Researcher: What surface of the target does this binder cover?

Modeller: It covers a largely helical patch of an acyl carrier protein from Bacteroidota, where acidic side chains surround exposed hydrophobic ones. All structures and binding outcomes here are computed predictions, with nothing measured experimentally.

Researcher: The target sequence is: MNEERYHQLRDIIQIYLPEDVSVTDISKESHFTNELNINSAHLVDIVLDVEDAFDIMLENEDMEQMQTVGDALDIIETKLAKK

The starting nanobody is: QVQLVESGGGLVQPGGSLRLSCAASGFTFSGDEIRAMGWFRQAPGQGLEAVAAIRLRSGLTYYADSVKGRFTISRDNSKNTLYLQMNSLRAEDTAVYYCAAAAPRSRLFGGDPDYWGQGTLVTVSS

Here is the predicted structure of the unmutated complex.
Amino acid sequence: MNEERYHQLRDIIQIYLPEDVSVTDISKESHFTNELNINSAHLVDIVLDVEDAFDIMLENEDMEQMQTVGDALDIIETKLAKK
Amino acid sequence: QVQLVESGGGLVQPGGSLRLSCAASGFTFSGDEIRAMGWFRQAPGQGLEAVAAIRLRSGLTYYADSVKGRFTISRDNSKNTLYLQMNSLRAEDTAVYYCAAAAPRSRLFGGDPDYWGQGTLVTVSS
Repeated sequence: MNEERYHQLRDIIQIYLPEDVSVTDISKESHFTNELNINSAHLVDIVLDVEDAFDIMLENEDMEQMQTVGDALDIIETKLAKK
Repeated sequence: QVQLVESGGGLVQPGGSLRLSCAASGFTFSGDEIRAMGWFRQAPGQGLEAVAAIRLRSGLTYYADSVKGRFTISRDNSKNTLYLQMNSLRAEDTAVYYCAAAAPRSRLFGGDPDYWGQGTLVTVSS
């Protein structure tokens, strides 16, 4: 587990949270659209920020599998390991 | 210096197809000045709606649910041009379509793309 990477990811996600969802409500089990109420169109901006912050490239297949915060963290860790 | 010019709009019947183009100048798609581009639309009396986006480096794409399966975003790096192929058009697709571009650290759909085209009108009507 890499807590630093999780906190970086939380900081990115926090930017897109609606006003009624607190960053403290985020967990690895949190669903981006269903639980955090993040606009599905804003997921593209999250991907852009993640790619820039971690210096990785995400693919369409990754987007299809990225439903929870934990999914995103797993994808990030996998991409970083292959660099 | 960056300019985006849309073309390809027009009148089309329901079920028809159109291909929009967005010719870019002032940067290259293979460079690092713009990280993502996309299409927005605005129907009469409505706000802007995000339609589709592409990350220029990877080709990663996004589509709004309302157009998924019907519209395809693409680009041609040799022509420095972004495209939106619109199939199975419906009356509710009637709108002015805008091309937009976001620099690094700018958001595309989060409200502040850095550059916009002038728009091209698409009317879907019998």

Numbering runs sequentially along each chain, without an antibody scheme. Taking the best design so far as the template, what does F to L at position 109 do?

Modeller: Predicted binding is essentially unchanged. Either side chain in this CDR3 position rests against target A41 and V44, with the backbone hydrogen-bonding to target D45, so the ring seems dispensable. The template keeps F109.

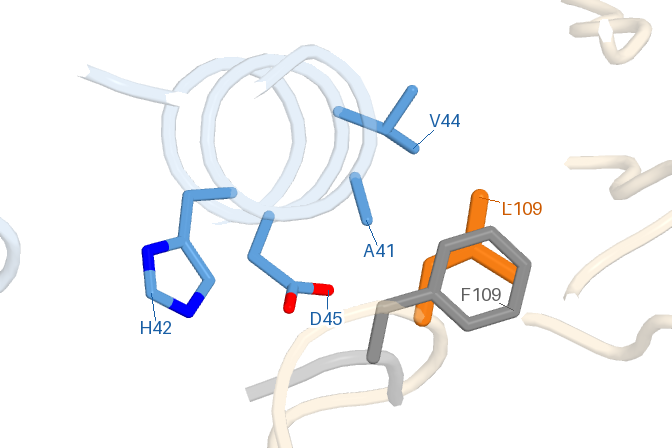
F to L at position 109 beside target A41, H42, V44 and D45, with the old side chain gray, the new orange and target residues blue. In every panel, a dashed line is a polar contact in that particular model; a bond that most other predictions lack is treated as absent in the text.

Researcher: What about G to H at position 110, next door?

Modeller: Predicted affinity stays about level. Histidine keeps the backbone bond to target D45, touches Y16 and H42, and hydrogen-bonds to H42 and the I15 backbone. These extra target contacts bring no net benefit, and glycine stays.

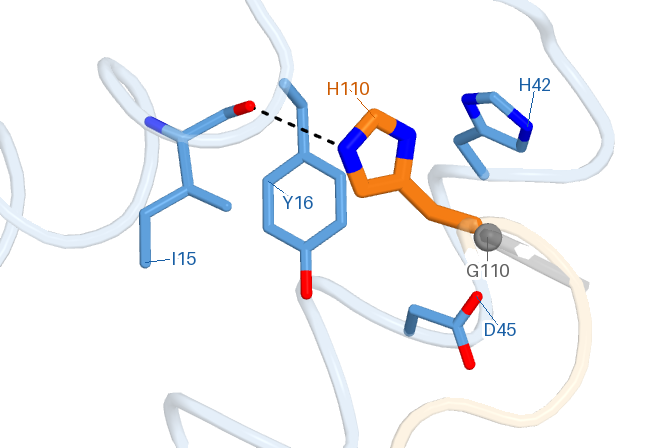
G to H at position 110, with target I15, Y16, H42 and D45.

Researcher: And E to D at position 33, in CDR1?

Modeller: Predicted binding is much the same. Neither acid makes lasting contact with the target, which probably explains why shortening the side chain matters little. E33 remains.

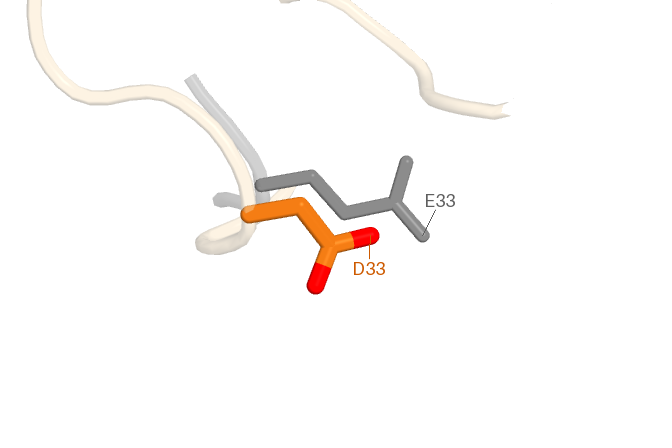
E to D at position 33, with no target residue close enough to draw.

Researcher: How does L to K at position 108 fare?

Modeller: Predicted binding is reduced, so leucine stays. Its backbone hydrogen-bonds to target D45, but the lysine variant cannot be placed reliably on the target, leaving no contacts to explain the loss. A positive charge is evidently not automatically useful near an acidic surface.

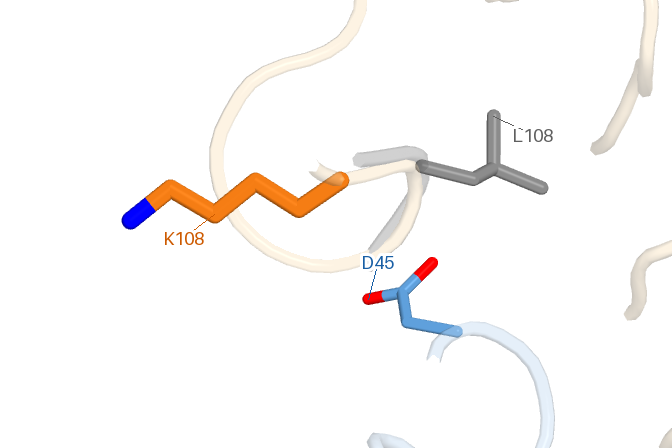
L to K at position 108, overlaid on the template's pose beside target D45.

Researcher: What happens with G to A at position 110?

Modeller: Predicted affinity is higher, and this variant becomes the template. Alanine preserves the backbone bond to target D45 while nestling against target Y16, H42 and D45. A methyl group may fill the space without the cost of accommodating histidine, and it may also steady the loop.

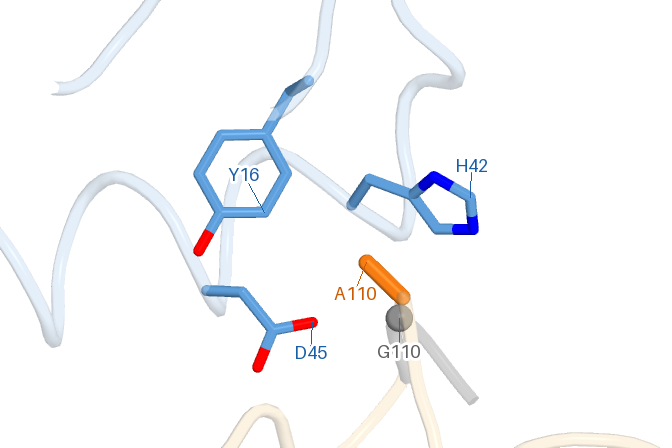
G to A at position 110, with target Y16, H42 and D45.

Researcher: And Y to M at position 62, in CDR2?

Modeller: Predicted binding is improved, and methionine joins A110 in the template. Tyrosine touches target A41 and V44, whereas methionine reaches target L43, V44 and M63. Binder A53, G59 and D65 gain contacts, although binder R35 loses its salt bridge to target D49 and binder R55 loses some packing. The flexible side chain may suit the hydrophobic patch with these particular neighbours.

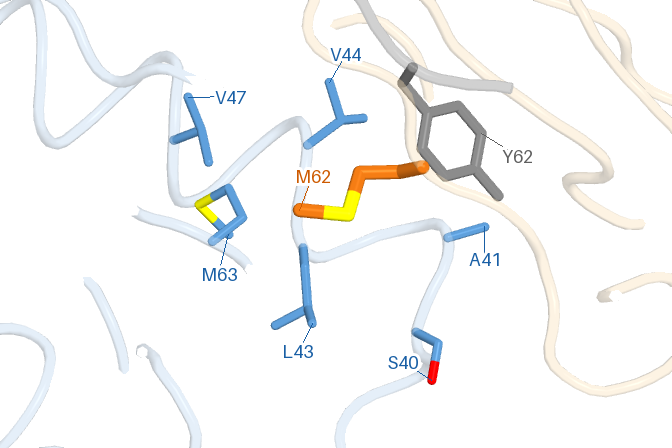
Y to M at position 62, with target A41, L43, V44 and M63.

Researcher: What does R to K at position 107 do?

Modeller: It leaves predicted binding about unchanged. Both CDR3 side chains hydrogen-bond to target Y16 and form a salt bridge with target D49, so lysine appears to cover arginine's main roles. The template retains R107.

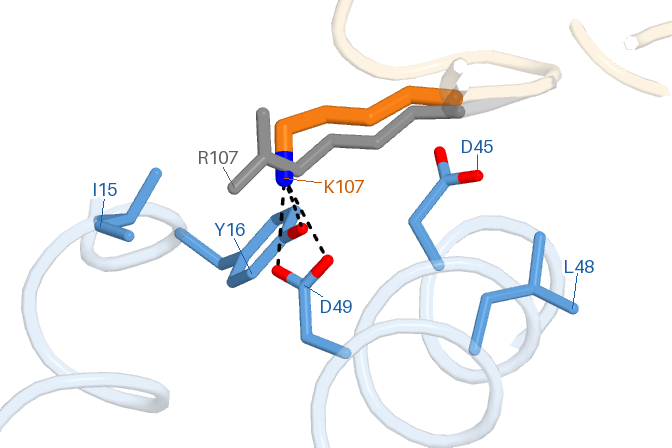
R to K at position 107, with target Y16, D45 and D49.

Researcher: And R to G at position 105, in the same loop?

Modeller: Predicted affinity hardly moves. Arginine only grazes target D52, as does glycine, suggesting that this charge contributes little to the interface. The change is not carried forward.

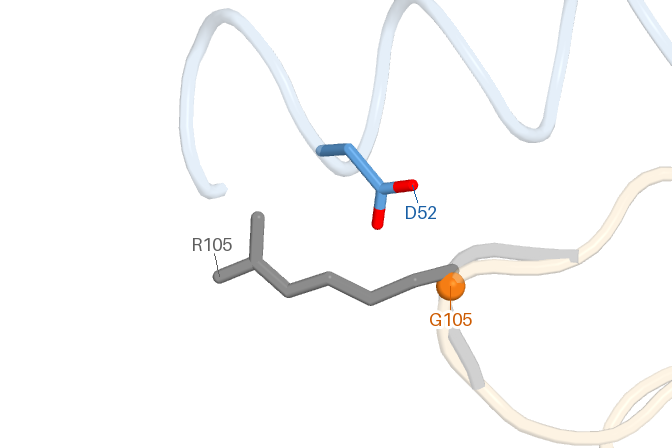
R to G at position 105, with target D52.

Researcher: What about two CDR2 changes together, R to A at position 55 and L to F at position 60?

Modeller: Predicted affinity is higher, and both enter the template. Position 55 gives up a salt bridge with target E51 and now just brushes the surface. Position 60 trades target L58 and E59 for V44, V47 and N60, keeping M63. Salt bridges also form from binder R35 to target D49 and from binder R57 to target D55. Alanine may make room for the ring to reach the hydrophobic patch, but neither change can be credited alone.

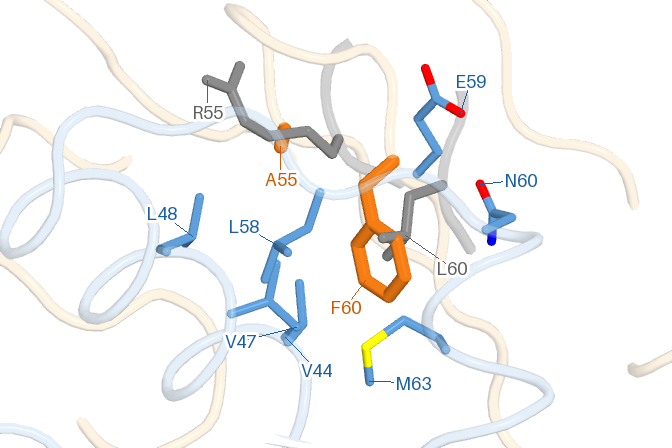
R to A at position 55 and L to F at position 60, with target V44, V47, L48, N60 and M63.

Researcher: How does A to H at position 110 fare on this template?

Modeller: Predicted binding is reduced. Histidine keeps the backbone bond to target D45 and reaches target I15, but loses alanine's packing against target H42 and D45. Since histidine earlier only matches glycine, a compact fit seems more valuable here than reach. Alanine stays.

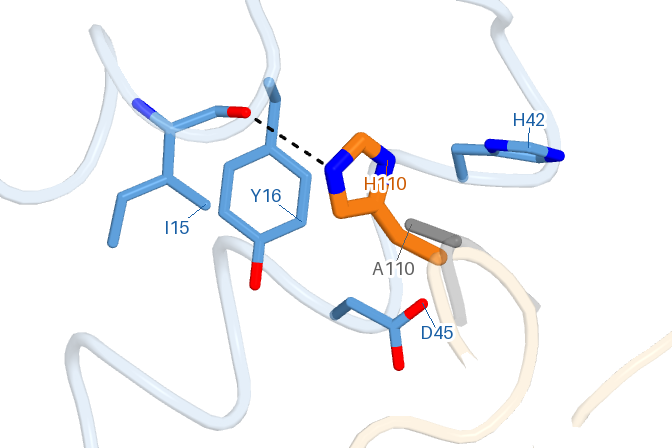
A to H at position 110, with target I15, Y16, H42 and D45.

Researcher: And R to L at position 57, in CDR2?

Modeller: The variant has lower predicted affinity. Leucine still lies against target M57 but cannot replace the salt bridge to target D55. Arginine probably suits this spot by offering both a hydrocarbon stem and a charged tip, and it is retained.

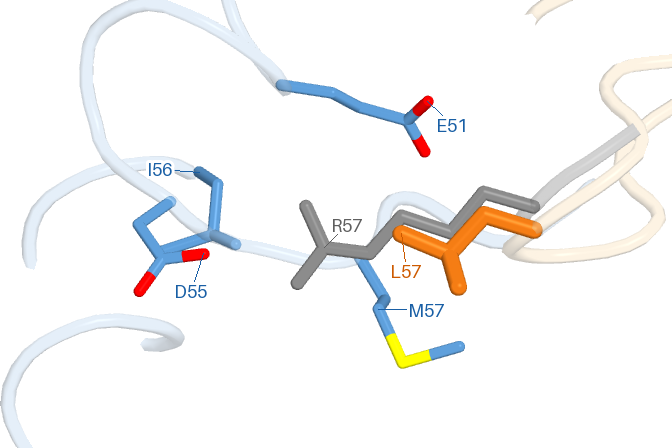
R to L at position 57, with target E51, D55, I56 and M57.

Researcher: What about L to Y at position 108 together with A to H at position 110?

Modeller: Predicted binding is greatly reduced, and neither is kept. Both backbones still bond to target D45, but histidine again loses alanine's packing against target H42 and D45, and binder R107 no longer leans on that aspartate. The drop exceeds that for histidine alone, suggesting tyrosine adds a cost in this pairing, though its own contacts do not show why.

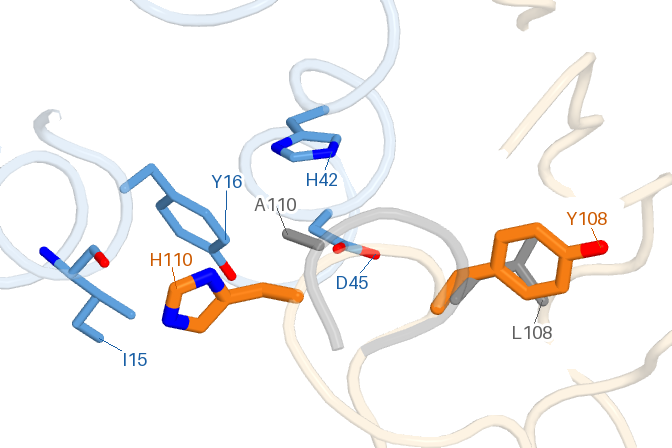
L to Y at position 108 and A to H at position 110, with target I15, Y16, H42 and D45.

Researcher: What follows from F to R at position 60?

Modeller: Predicted affinity is far lower. Arginine keeps contact with target N60 and M63 but loses V44 and V47, while binder S58 and T61 lose hydrogen bonds. A charged group is probably a poor substitute for a ring over those valines. F60 remains.

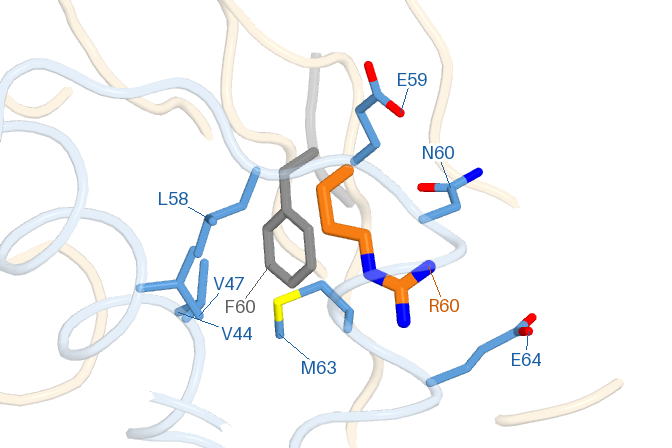
F to R at position 60, with target V44, V47, N60 and M63.

Researcher: And A to W at position 55?

Modeller: Predicted binding is sharply reduced, so alanine stays. Where alanine scarcely meets the target, tryptophan contacts its V44, V47, L48 and M63. However, binder R35 and R57 lose their salt bridges to target D49 and D55, and binder S58 loses its hydrogen bond to target E51. The bulky ring may compete for the patch under binder F60 and displace its neighbours.

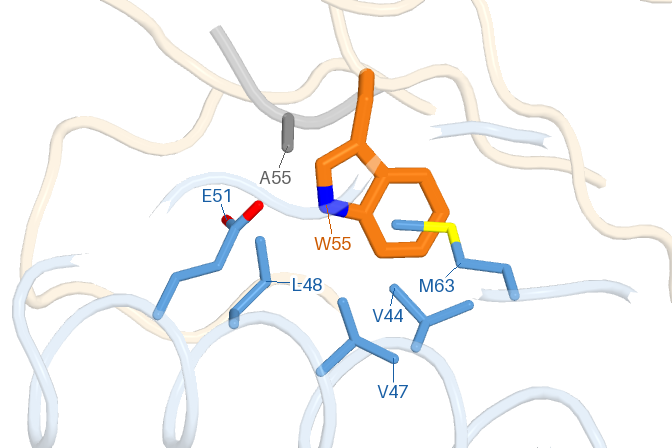
A to W at position 55, with target V44, V47, L48, E51 and M63.

Researcher: In CDR1, what about R to Y at position 35 with A to V at position 36?

Modeller: This variant has much lower predicted affinity and is set aside. Valine touches target L48 as alanine does, but tyrosine holds no stable contact. Gone are arginine's salt bridges to target D49 and D52, its packing against L48 and its bond to that residue's backbone. That loss is the likelier cause, although the two changes are not separated.

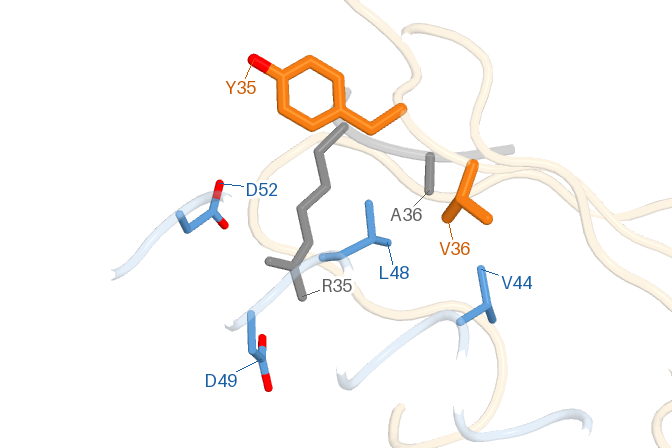
R to Y at position 35 and A to V at position 36, with target V44, L48, D49 and D52.

Researcher: What does M to Y at position 62 do now?

Modeller: Predicted binding is improved, and tyrosine returns to the template. It keeps target A41 and V44 and gives up L43, while binder F60 shifts from target N60 and M63 to L48 and E51. The preference is the reverse of the earlier one, and positions 55 and 60 have changed in between, so the better residue here appears to depend on those neighbours.

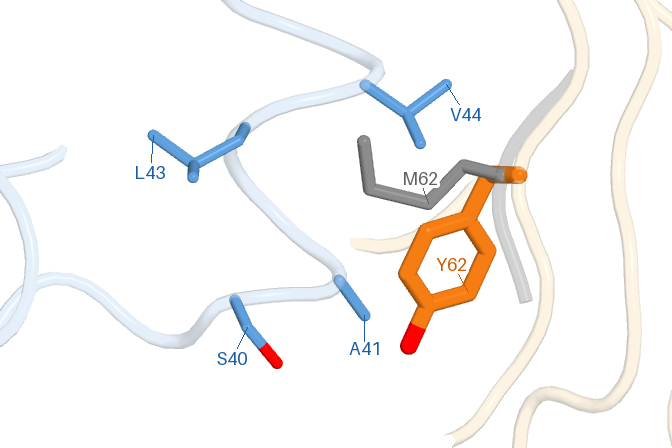
M to Y at position 62, with target S40, A41, L43 and V44.

Researcher: And Y to L at position 62?

Modeller: Predicted affinity is about the same, so tyrosine stays. Leucine touches target A41 and V44 and adds L43, while binder F60 moves back toward target N60 and M63. That shift of the ring therefore seems insufficient to explain tyrosine's advantage over methionine.

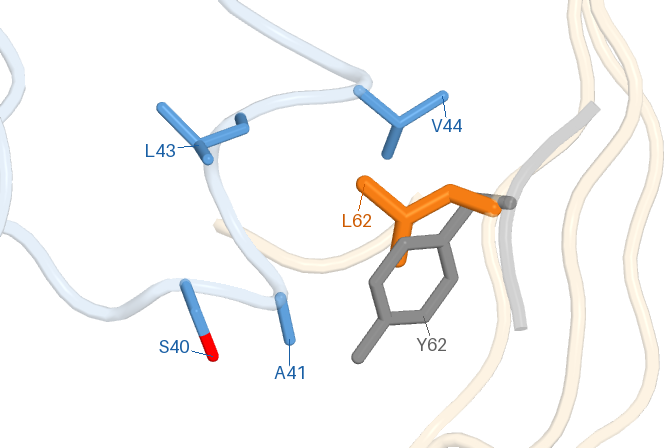
Y to L at position 62, with target S40, A41, L43 and V44.

Researcher: Which design comes out best overall?

Modeller: The current template, whose predicted binding is greatly improved over the start. It carries R to A at position 55, L to F at position 60 and G to A at position 110. Its sequence is: QVQLVESGGGLVQPGGSLRLSCAASGFTFSGDEIRAMGWFRQAPGQGLEAVAAIALRSGFTYYADSVKGRFTISRDNSKNTLYLQMNSLRAEDTAVYYCAAAAPRSRLFAGDPDYWGQGTLVTVSS

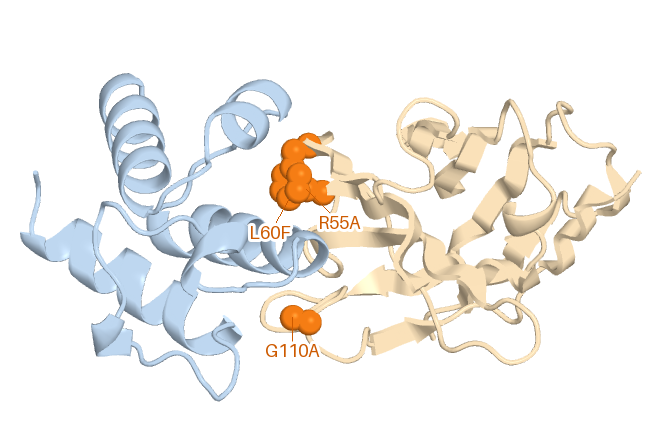
The whole final complex, with the target pale blue, the binder pale orange and side chains that differ from the start as orange spheres.

Researcher: So what does this target want from a binder?

Modeller: The predictions favor hydrophobic cover over target A41, V44, V47 and L48. On the binder, that means phenylalanine at 60 paired with a small residue at 55, tyrosine or leucine at 62 alongside that pair, and phenylalanine or leucine at 109.

Around this patch, they favor positive charges with definite partners: binder R35 with target D49 and D52, and binder R57 with target D55. Either arginine or lysine at binder position 107 can hydrogen-bond to target Y16. The backbone of binder positions 108 to 110 holds target D45, with leucine preferred at 108 and alanine at 110.

They disfavor arginine at 60, tryptophan at 55, lysine at 108, histidine in place of alanine at 110, and variants that remove the arginines at 35 or 57. Added bulk deserves particular caution when its new contacts come at the expense of the surrounding salt bridges and hydrogen bonds.